GyrI-like domain protein (Corallococcus): interface notes for a 72-residue minibinder

The target is a GyrI-like domain-containing protein from Corallococcus sp. Z5C101001; the chain modelled here may be one domain of it. Every structure and every outcome on this page is computed, and none of it should be taken as a laboratory result.

Target sequence: MVPRKQLSHRRGPSLTPVSVVKLPELLVVALRVTGTFARLQERVPSAWLALMARLPEMGHRVEPEVFHGVSLQTEESPGMEYTYWVGKQVSECPVVPSGMELLRVPAASHATTRVVGTHEAIAPAYLALFDWERTSGQRFGVHGMADGPGVAYSLERYDSRRQRVTPPYERFDYDIFKMLA

The site is a groove with mixed chemistry. One wall is a helix carrying F37, A38, L40 and Q41, and the other is a helix carrying A123, Y126, L127 and F130. Strand residues Y82, Y84, E156 and K178 form the floor. A polar loop, Q73 to S77, lies at one end with two acids, E75 and E76. E133 and R139 add charge near F130 and F140.

The binder is a three-helix bundle. Its helix 2 lies in the groove, while helices 1 and 3 add contacts at the sides, around H119 and F37 respectively.

Starting design: MSKEEFEEALEFIFSANPSLAEIFFLRLLRFYRKIEKVLDQGKSREEAIEEIKELFSDFFEENEKELEEVMK

Backbone model:
Amino acid sequence: MVPRKQLSHRRGPSLTPVSVVKLPELLVVALRVTGTFARLQERVPSAWLALMARLPEMGHRVEPEVFHGVSLQTEESPGMEYTYWVGKQVSECPVVPSGMELLRVPAASHATTRVVGTHEAIAPAYLALFDWERTSGQRFGVHGMADGPGVAYSLERYDSRRQRVTPPYERFDYDIFKMLA
Amino acid sequence: MSKEEFEEALEFIFSANPSLAEIFFLRLLRFYRKIEKVLDQGKSREEAIEEIKELFSDFFEENEKELEEVMK
Repeated sequence: MVPRKQLSHRRGPSLTPVSVVKLPELLVVALRVTGTFARLQERVPSAWLALMARLPEMGHRVEPEVFHGVSLQTEESPGMEYTYWVGKQVSECPVVPSGMELLRVPAASHATTRVVGTHEAIAPAYLALFDWERTSGQRFGVHGMADGPGVAYSLERYDSRRQRVTPPYERFDYDIFKMLA
Repeated sequence: MSKEEFEEALEFIFSANPSLAEIFFLRLLRFYRKIEKVLDQGKSREEAIEEIKELFSDFFEENEKELEEVMK
């Protein structure tokens, strides 16, 4: 007997709770991917495959099944060009592999929510994050604001034991993090 | 693009790639922050309404083009 999913109802704000967590500094060895929205549809999966093939080039990897997508929380996106990083957490990185870069995500509080289920669970999670910011009295950080913090990151944390990191995506079980101001 | 087609494109985006869903959310956050800035500038009601209308027009035009490209 399979219980019915409330999350597939497609009504108002998400049933997925939003909480605040403090994360330590994360060191992420990453491939940078750039492009328009349409181009990222192909380039991001290719970058995940390239990252996976190049894992042996990275020492000091932590949590071997866990991978991160990283984005800048920014008001500035010239010409609808976006940057996304696919990466792997390390405890240190004395030598960065060729064509990769080391992202240093500062220790900070993040709003977080978990996406579990089919693709229908994704939009409600983002609506919950948007509603949380509007109602919580706290704000997501924004990279590049003249009067704000310097760098603000968004993170997705994927565990390959629970869902695929590369397409096809038939089931999701991952966490979204929005760095707070 | 019809309202129904726009909604189908959004569902496609949110279902096809978690990275695209994240990027689209950042577009929405950017848009929301622009509206907040207009409201914070101390402009007359008429000036603020006109600027906000233009922001909505630009947002839908740009996203419609991108969504059509993704859907082809």

Each variant below is compared with the baseline, meaning the best design so far. Substitutions are carried forward only when the baseline changes.

Variant 1. I23F. I23 sits mid-groove on helix 2, against F37 and Y82. Owing to I23F, the complex is predicted to weaken, so the baseline stays. F23 reaches more of the target than I23 did, adding L40, S71 and Y84 to the same two partners. More contact does not mean a better fit here; the larger ring is probably too bulky for this spot.

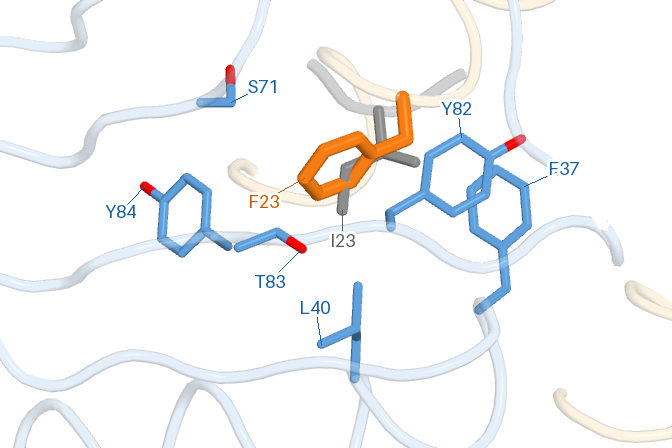
I23F with the old side chain in gray, the new one in orange and target residues, including F37, L40, Y82 and Y84, in blue. Each close-up shows one of several predicted models, with close polar atoms joined by dashes; a bond that most other predictions lack is treated as absent in the text.

Variant 2. R27S. R27, one turn further along helix 2, lies against F37 and Y82 and hydrogen-bonds to Y82. The predicted affinity conferred by R27S roughly equals that of the baseline, which is kept. S27 only grazes Y82, and the hydrogen bond is gone. The long, charged side chain therefore seems to contribute little here.

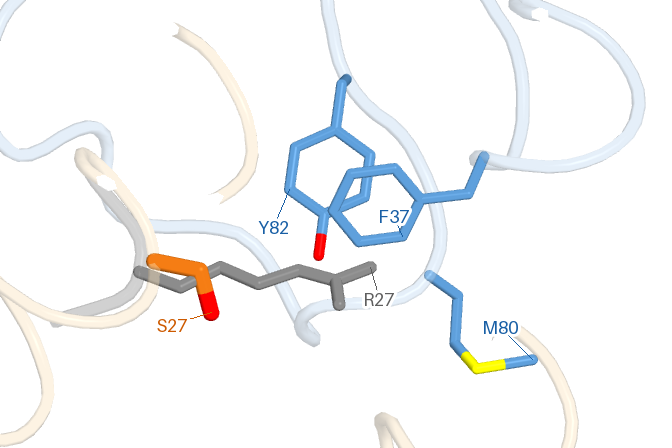
R27S beside target residues F37, M80 and Y82.

Variant 3. E22R. E22 is a polar hub on helix 2. It forms a salt bridge with the target's K178 and hydrogen bonds to Y126 and S154, although it also sits near the like-charged E156. If E22R is made, the binder is predicted to bind the target far worse, and the baseline stands. The model finds no pose it trusts, so there are no new contacts to read. The likely problem is charge: arginine cannot pair with K178 and would repel it.

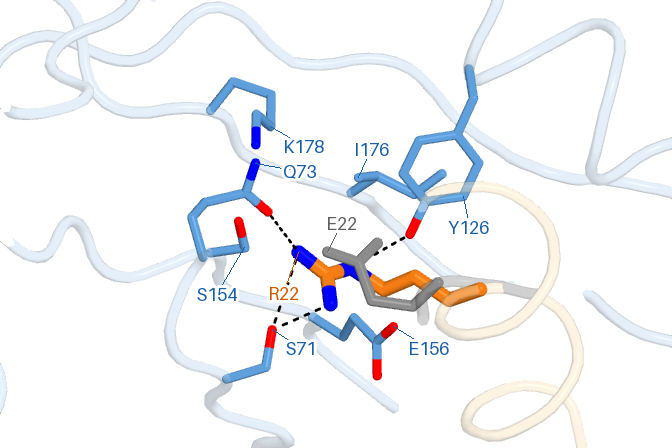
E22R near target residues Y126, S154, E156 and K178.

Variant 4. E11S/F25G/R30V/E66A. E11 has no steady contact. F25 fills a pocket between Y126, F130, F140 and K178. R30 lies along E75, and E66 on helix 3 hydrogen-bonds to the backbone of F37 while touching F37 and M80. Scored as a set, the variant gets a predicted verdict of detrimental, and the baseline is unchanged. S11 brushes H119, G25 only skims Y126 and F130, V30 keeps E75, and A66 keeps F37 alone. The missing aromatic ring at position 25 is a plausible cause, but the set does not isolate it.

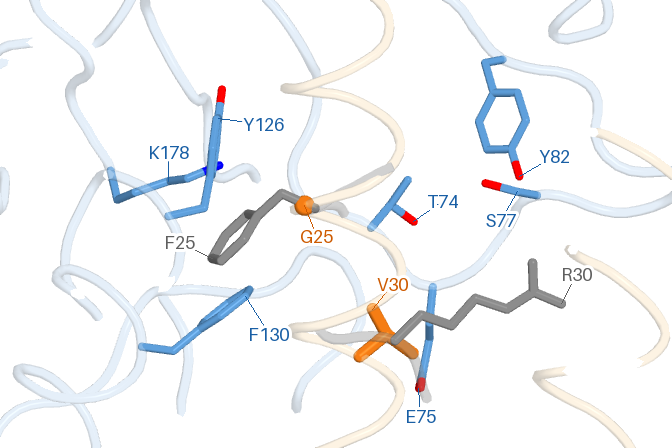
F25G and R30V, with target residues E75, Y126, F130 and K178 among those drawn.

Variant 5. A16V. A16 is at the end of helix 1, on the rim of the interface, with a light touch on Y169. Of the two, the baseline and the A16V variant, the better predicted binder is neither, and the baseline is retained. V16 grazes P167 as well as Y169. A little extra nonpolar bulk appears to gain nothing at this edge.

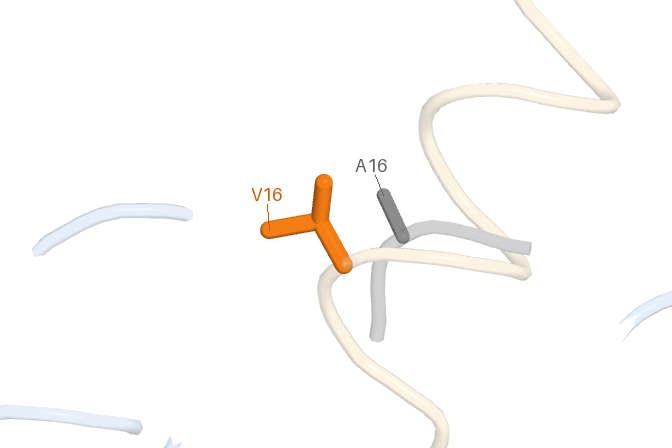
A16V at the rim of the interface, where no target residue is close enough to be drawn.

Variant 6. L20H. L20 is on helix 2 and is buried against F37, L40 and Q41. Owing to L20H, the predicted complex weakens greatly, and the baseline remains. No reliable pose is left. Histidine is more polar than leucine and probably suits this greasy patch poorly.

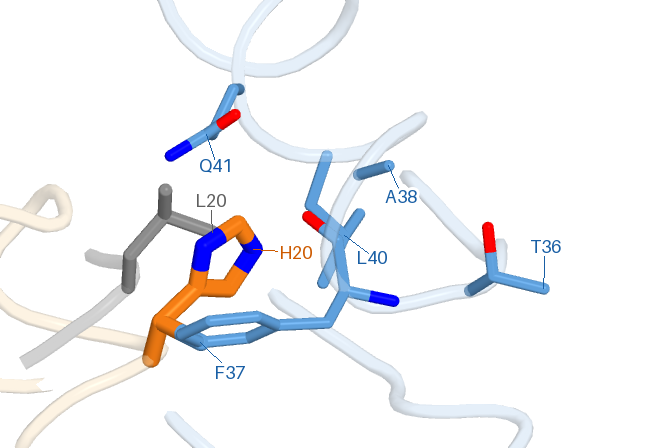
L20H facing target residues F37, A38, L40 and Q41.

Variant 7. A16E. This is the rim position again, where A16 lightly touches Y169. The predicted affinity conferred by A16E exceeds that of the baseline, so A16E is carried forward as the new baseline. E16 makes only glancing contact with Q41, P167 and Y169, which does not explain the gain. Valine at this position brought no benefit, so size alone is not the answer; the polarity or charge of glutamate may matter.

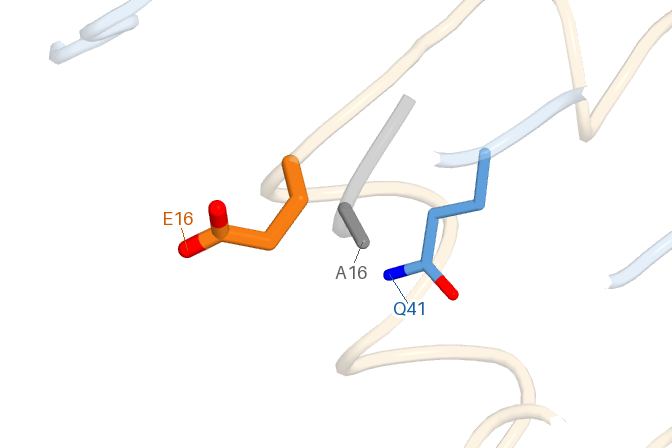
A16E near target residue Q41.

Variant 8. E16M/I23W/E66W/L67W. In the new baseline, E16 grazes Q41, P167 and Y169, and I23 touches F37, Y82 and Y84. E66 holds the backbone of F37 and contacts F37 and M80, while L67, its neighbor on helix 3, also rests on F37. If E16M/I23W/E66W/L67W is made, the binder is predicted to bind the target worse, and the baseline holds. M16 settles on Q41, P45 and P168. W23 gains L40 and S71 plus a hydrogen bond to the backbone of L72. W66 keeps F37 and M80 without the hydrogen bond, and W67 touches nothing steadily. The whole pose shifts, perhaps because three bulky rings are hard to fit at once.

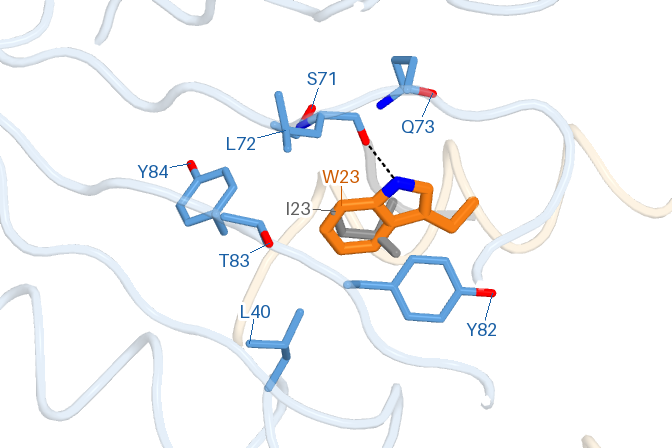
I23W among target residues L40, S71, L72, Y82 and Y84.

Variant 9. S15Y/L29I/Y32H/V70E. S15 on helix 1 sits on H119, L29 lies between F130 and F140, Y32 grazes R134, and V70 on helix 3 covers F37 and A38. Scored as a set, the variant gets a predicted verdict of strongly detrimental; the baseline stays. The model offers no dependable pose. Placing a charge at position 70, against nonpolar F37 and A38, is one likely contributor, though the four changes cannot be separated.

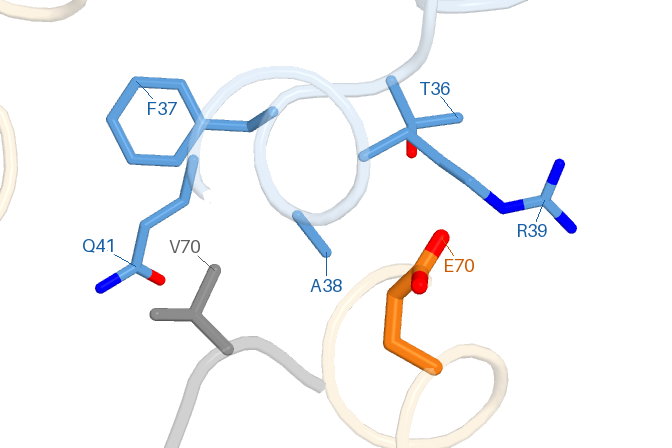
V70E laid onto the earlier design's pose, near target residues F37, A38 and Q41.

Variant 10. E11L/S19H/F25L/E36W. E11 lies on H119, close to the like-charged E120. S19 hydrogen-bonds to Y84, F25 fills the space between A123, Y126 and F130, and E36 forms a salt bridge with R139. Of the two, the baseline and the E11L/S19H/F25L/E36W variant, the better predicted binder is the baseline, by a wide margin. L11 keeps H119, H19 touches V44 and Y84 without the hydrogen bond, L25 trades F130 for L127, and W36 finds no steady partner. Losing the charge pairing with R139 may be part of the cost.

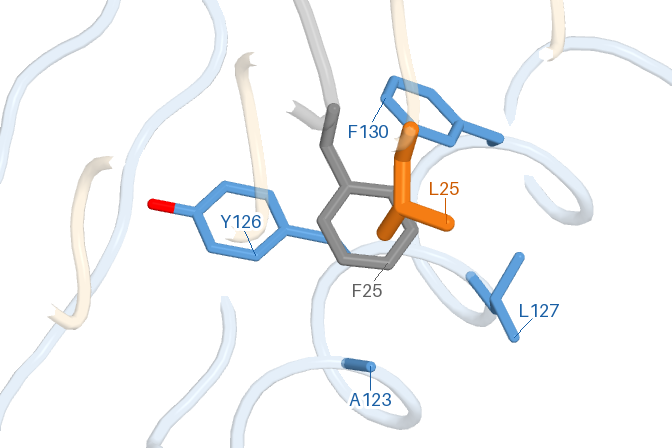
F25L between target residues A123, Y126, L127 and F130.

Variant 11. E16V/L28V/E66Q/L67D. E16 grazes the rim, L28 sits on F130, E66 holds the backbone of F37 and touches F37 and M80, and L67 lies on F37. Owing to E16V/L28V/E66Q/L67D, the predicted complex weakens greatly, and the baseline is kept. V16 rests on Q41 and V28 retains F130. Q66 hydrogen-bonds to the backbone of both F37 and A38 but loses M80, while D67 has no steady contact. A charged residue is probably a poor replacement for leucine beside F37, though the set leaves this unproven.

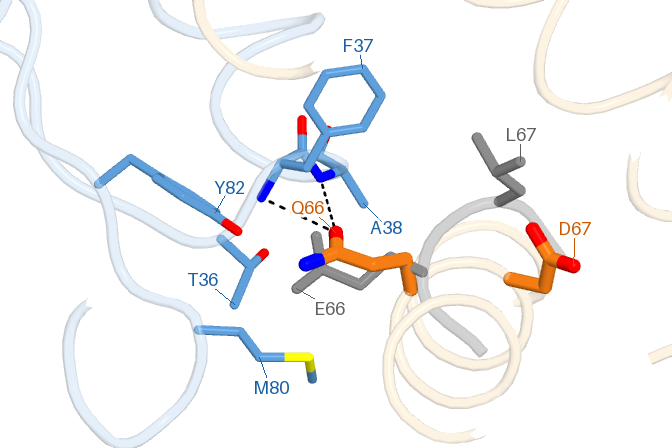
E66Q and L67D near target residues F37, A38, M80 and Y82.

Variant 12. S15G/S19G/Y32L/E66A. S15 touches H119, S19 hydrogen-bonds to Y84, Y32 skims R134, and E66 makes its usual contacts with F37 and M80. The predicted affinity conferred by S15G/S19G/Y32L/E66A trails that of the baseline by far, so the baseline stands. G15 merely brushes Y169, and G19 brushes Y84, E156 and Y158. L32 touches nothing steadily, A66 keeps only F37, and the E36 salt bridge with R139 disappears. Removing several polar side chains at once probably strips the interface of anchors.

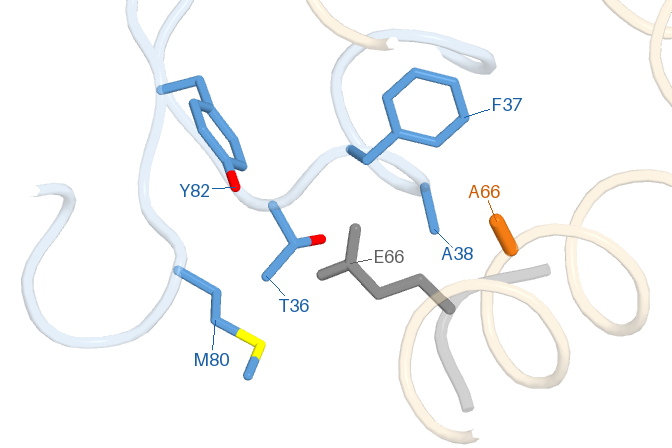
E66A near target residues F37, A38, M80 and Y82.

Variant 13. F14R/S15Q/E22D/L67K. F14 on helix 1 rests on I122, S15 on H119 and L67 on F37, while E22 serves as the hub to K178, Y126 and S154. If F14R/S15Q/E22D/L67K is made, the binder is predicted to bind the target far worse; the baseline is unchanged. R14 moves to H119, and Q15 and K67 have no steady contact. D22 keeps the salt bridge and both hydrogen bonds and adds one to S71, so its contacts do not explain the loss. Charge in place of nonpolar side chains at 14 and 67 is the likelier fault.

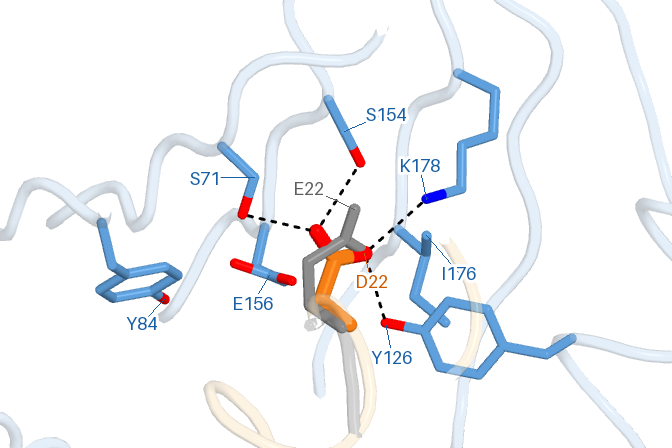
E22D among target residues S71, Y126, S154, E156 and K178.

Variant 14. I23V/L26Q/R27D/R30V. I23 touches F37, Y82 and Y84, and L26 skims the loop at L72, Q73 and T74. R27 hydrogen-bonds to Y82. R30 hydrogen-bonds to S77 and to the backbone of T74 and E76. Scored as a set, the variant gets a predicted verdict of beneficial, and all four substitutions enter the new baseline. V23 keeps F37 and Y82. Q26 sits on Q73 and hydrogen-bonds to the backbone of T74, D27 hydrogen-bonds to S77 and Y82, and V30 lies along E75, E76 and S77 without R30's hydrogen bonds. Polar side chains at 26 and 27 seem well matched to the polar loop, but the individual shares are unknown.

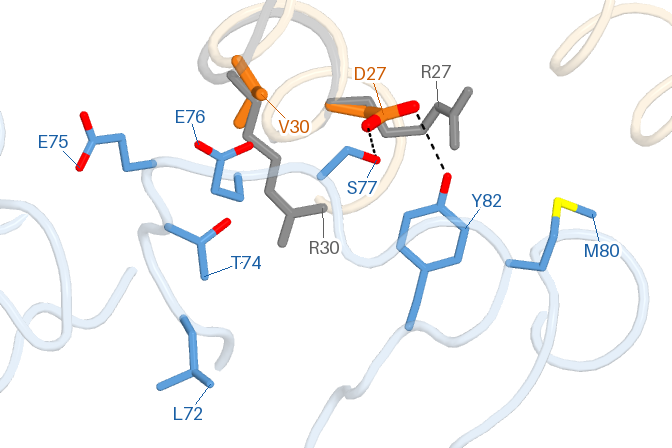
R30V and R27D along target residues T74, E75, E76, S77 and Y82.

Variant 15. S15G. S15 sits on H119, now tested alone. Of the two, the baseline and the S15G variant, the better predicted binder is the baseline, which is kept. G15 only grazes H119, Y169 and F172, and E11 loses its contact with H119 too. Even a small side chain appears worth having here.

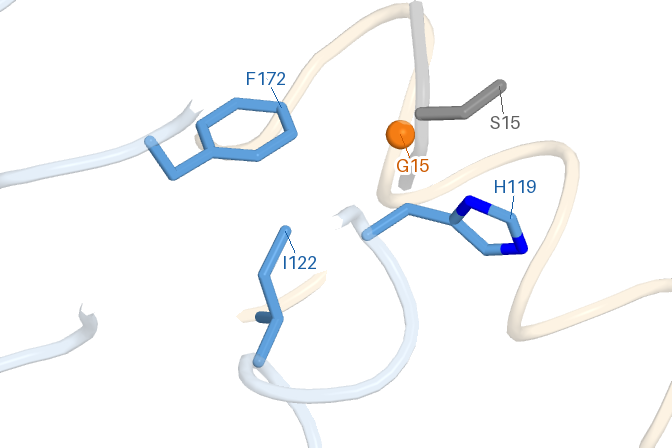
S15G near target residues H119, I122 and F172.

Variant 16. S19A/E22A/E66A/M71L. S19 hydrogen-bonds to Y84. E22 bridges to K178 and hydrogen-bonds to S71, Y126 and S154, E66 holds the backbone of F37 and A38, and M71 has no steady contact. Owing to S19A/E22A/E66A/M71L, the complex is predicted to weaken, and the baseline remains. A19 touches V44 and Y84, A22 only grazes its surroundings, A66 keeps F37, and L71 still contacts nothing. Alanine cannot replace the lost polar and charged interactions, which probably accounts for the decline as a group.

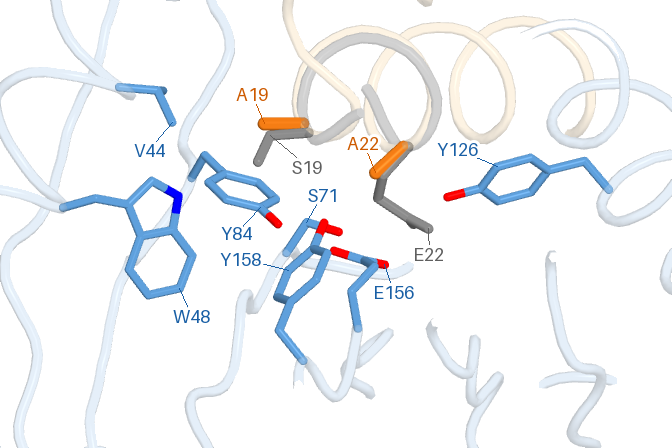
E22A and S19A among target residues V44, Y84, Y126 and E156.

Variant 17. L29H. L29 on helix 2 lies against F130 and F140. The predicted affinity conferred by L29H roughly equals that of the baseline, which is retained. H29 keeps both phenylalanines and adds a hydrogen bond to E133. That extra bond brings no visible gain, perhaps because the lost greasy surface offsets it.

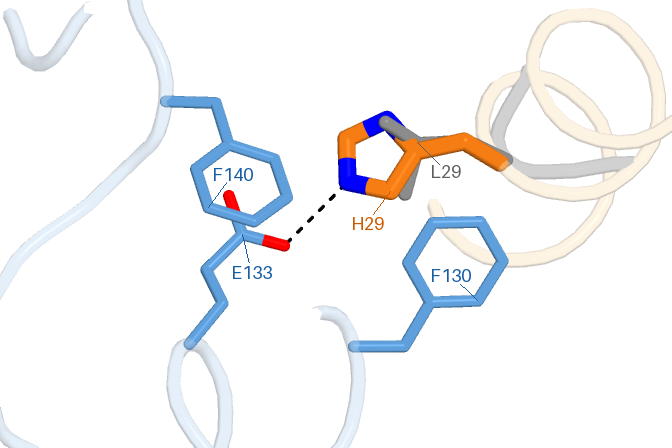
L29H near target residues F130, E133 and F140.

Variant 18. L29H/F31L/K53E/F56D. L29 again lies on F130 and F140, while F31 on helix 2 and K53 and F56 on helix 3 have no steady target contact. If L29H/F31L/K53E/F56D is made, the binder is predicted to bind the target better, and the set becomes the new baseline. H29 repeats its contacts with F130, F140 and E133, D56 reaches M1, and L31 and E53 remain without partners. Since L29H alone is neutral, the gain depends on the other changes or on the combination. The contacts do not settle which.

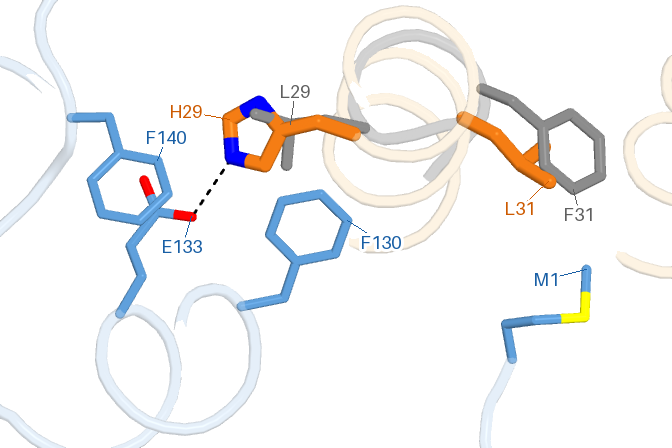
L29H and F31L, with target residues M1, F130, E133 and F140.

The last baseline is the overall best, predicted to be far better than the starting design. It carries A16E, I23V, L26Q, R27D, L29H, V30 in place of R30, F31L, K53E and F56D.

Final design: MSKEEFEEALEFIFSENPSLAEVFFQDLHVLYRKIEKVLDQGKSREEAIEEIEELDSDFFEENEKELEEVMK

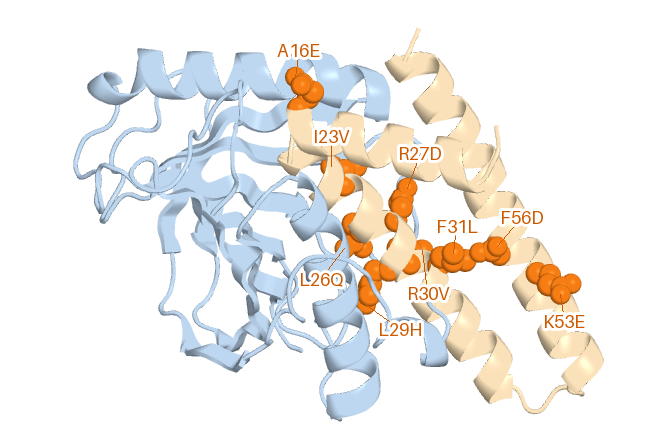
The whole final complex, with the target in pale blue, the binder in pale orange and the changed side chains as orange spheres.

What this target wants from a binder

The predictions favor a helix that is nonpolar where it meets F37 and F130 and polar or charged at its edges. Around F37, they favor leucine at 20 and a modest branched side chain at 23: phenylalanine is worse there alone, and tryptophan appears only in a losing set. V70 covers F37 and A38, and its one replacement, a glutamate, came in a failed set. At 25, an aromatic ring fits between A123, Y126 and F130; glycine and leucine were tried only in losing combinations.

Position 22 wants an acid facing K178. Arginine is clearly disfavored, and aspartate keeps the contacts but remains unresolved. Serine at 15 is favored over glycine, and serine at 19 supplies a hydrogen bond to Y84. E66 holds the backbone near F37, and every set that replaced it lost, though never in isolation. Glutamate is the best residue tried at 16.

Facing the 73 to 77 loop, polar residues at 26 and 27 look suitable, while valine at 30 is tolerated. Histidine at 29 is acceptable but not a gain by itself. R33 with E133, E36 with R139, and K34 and K37 with E76 and E75 pair opposite charges and look worth keeping, although only E36 was varied, within a losing set. The things to avoid are a reversed charge opposite K178, polar or charged groups against F37, oversized rings at 23, and stripping several polar anchors at once.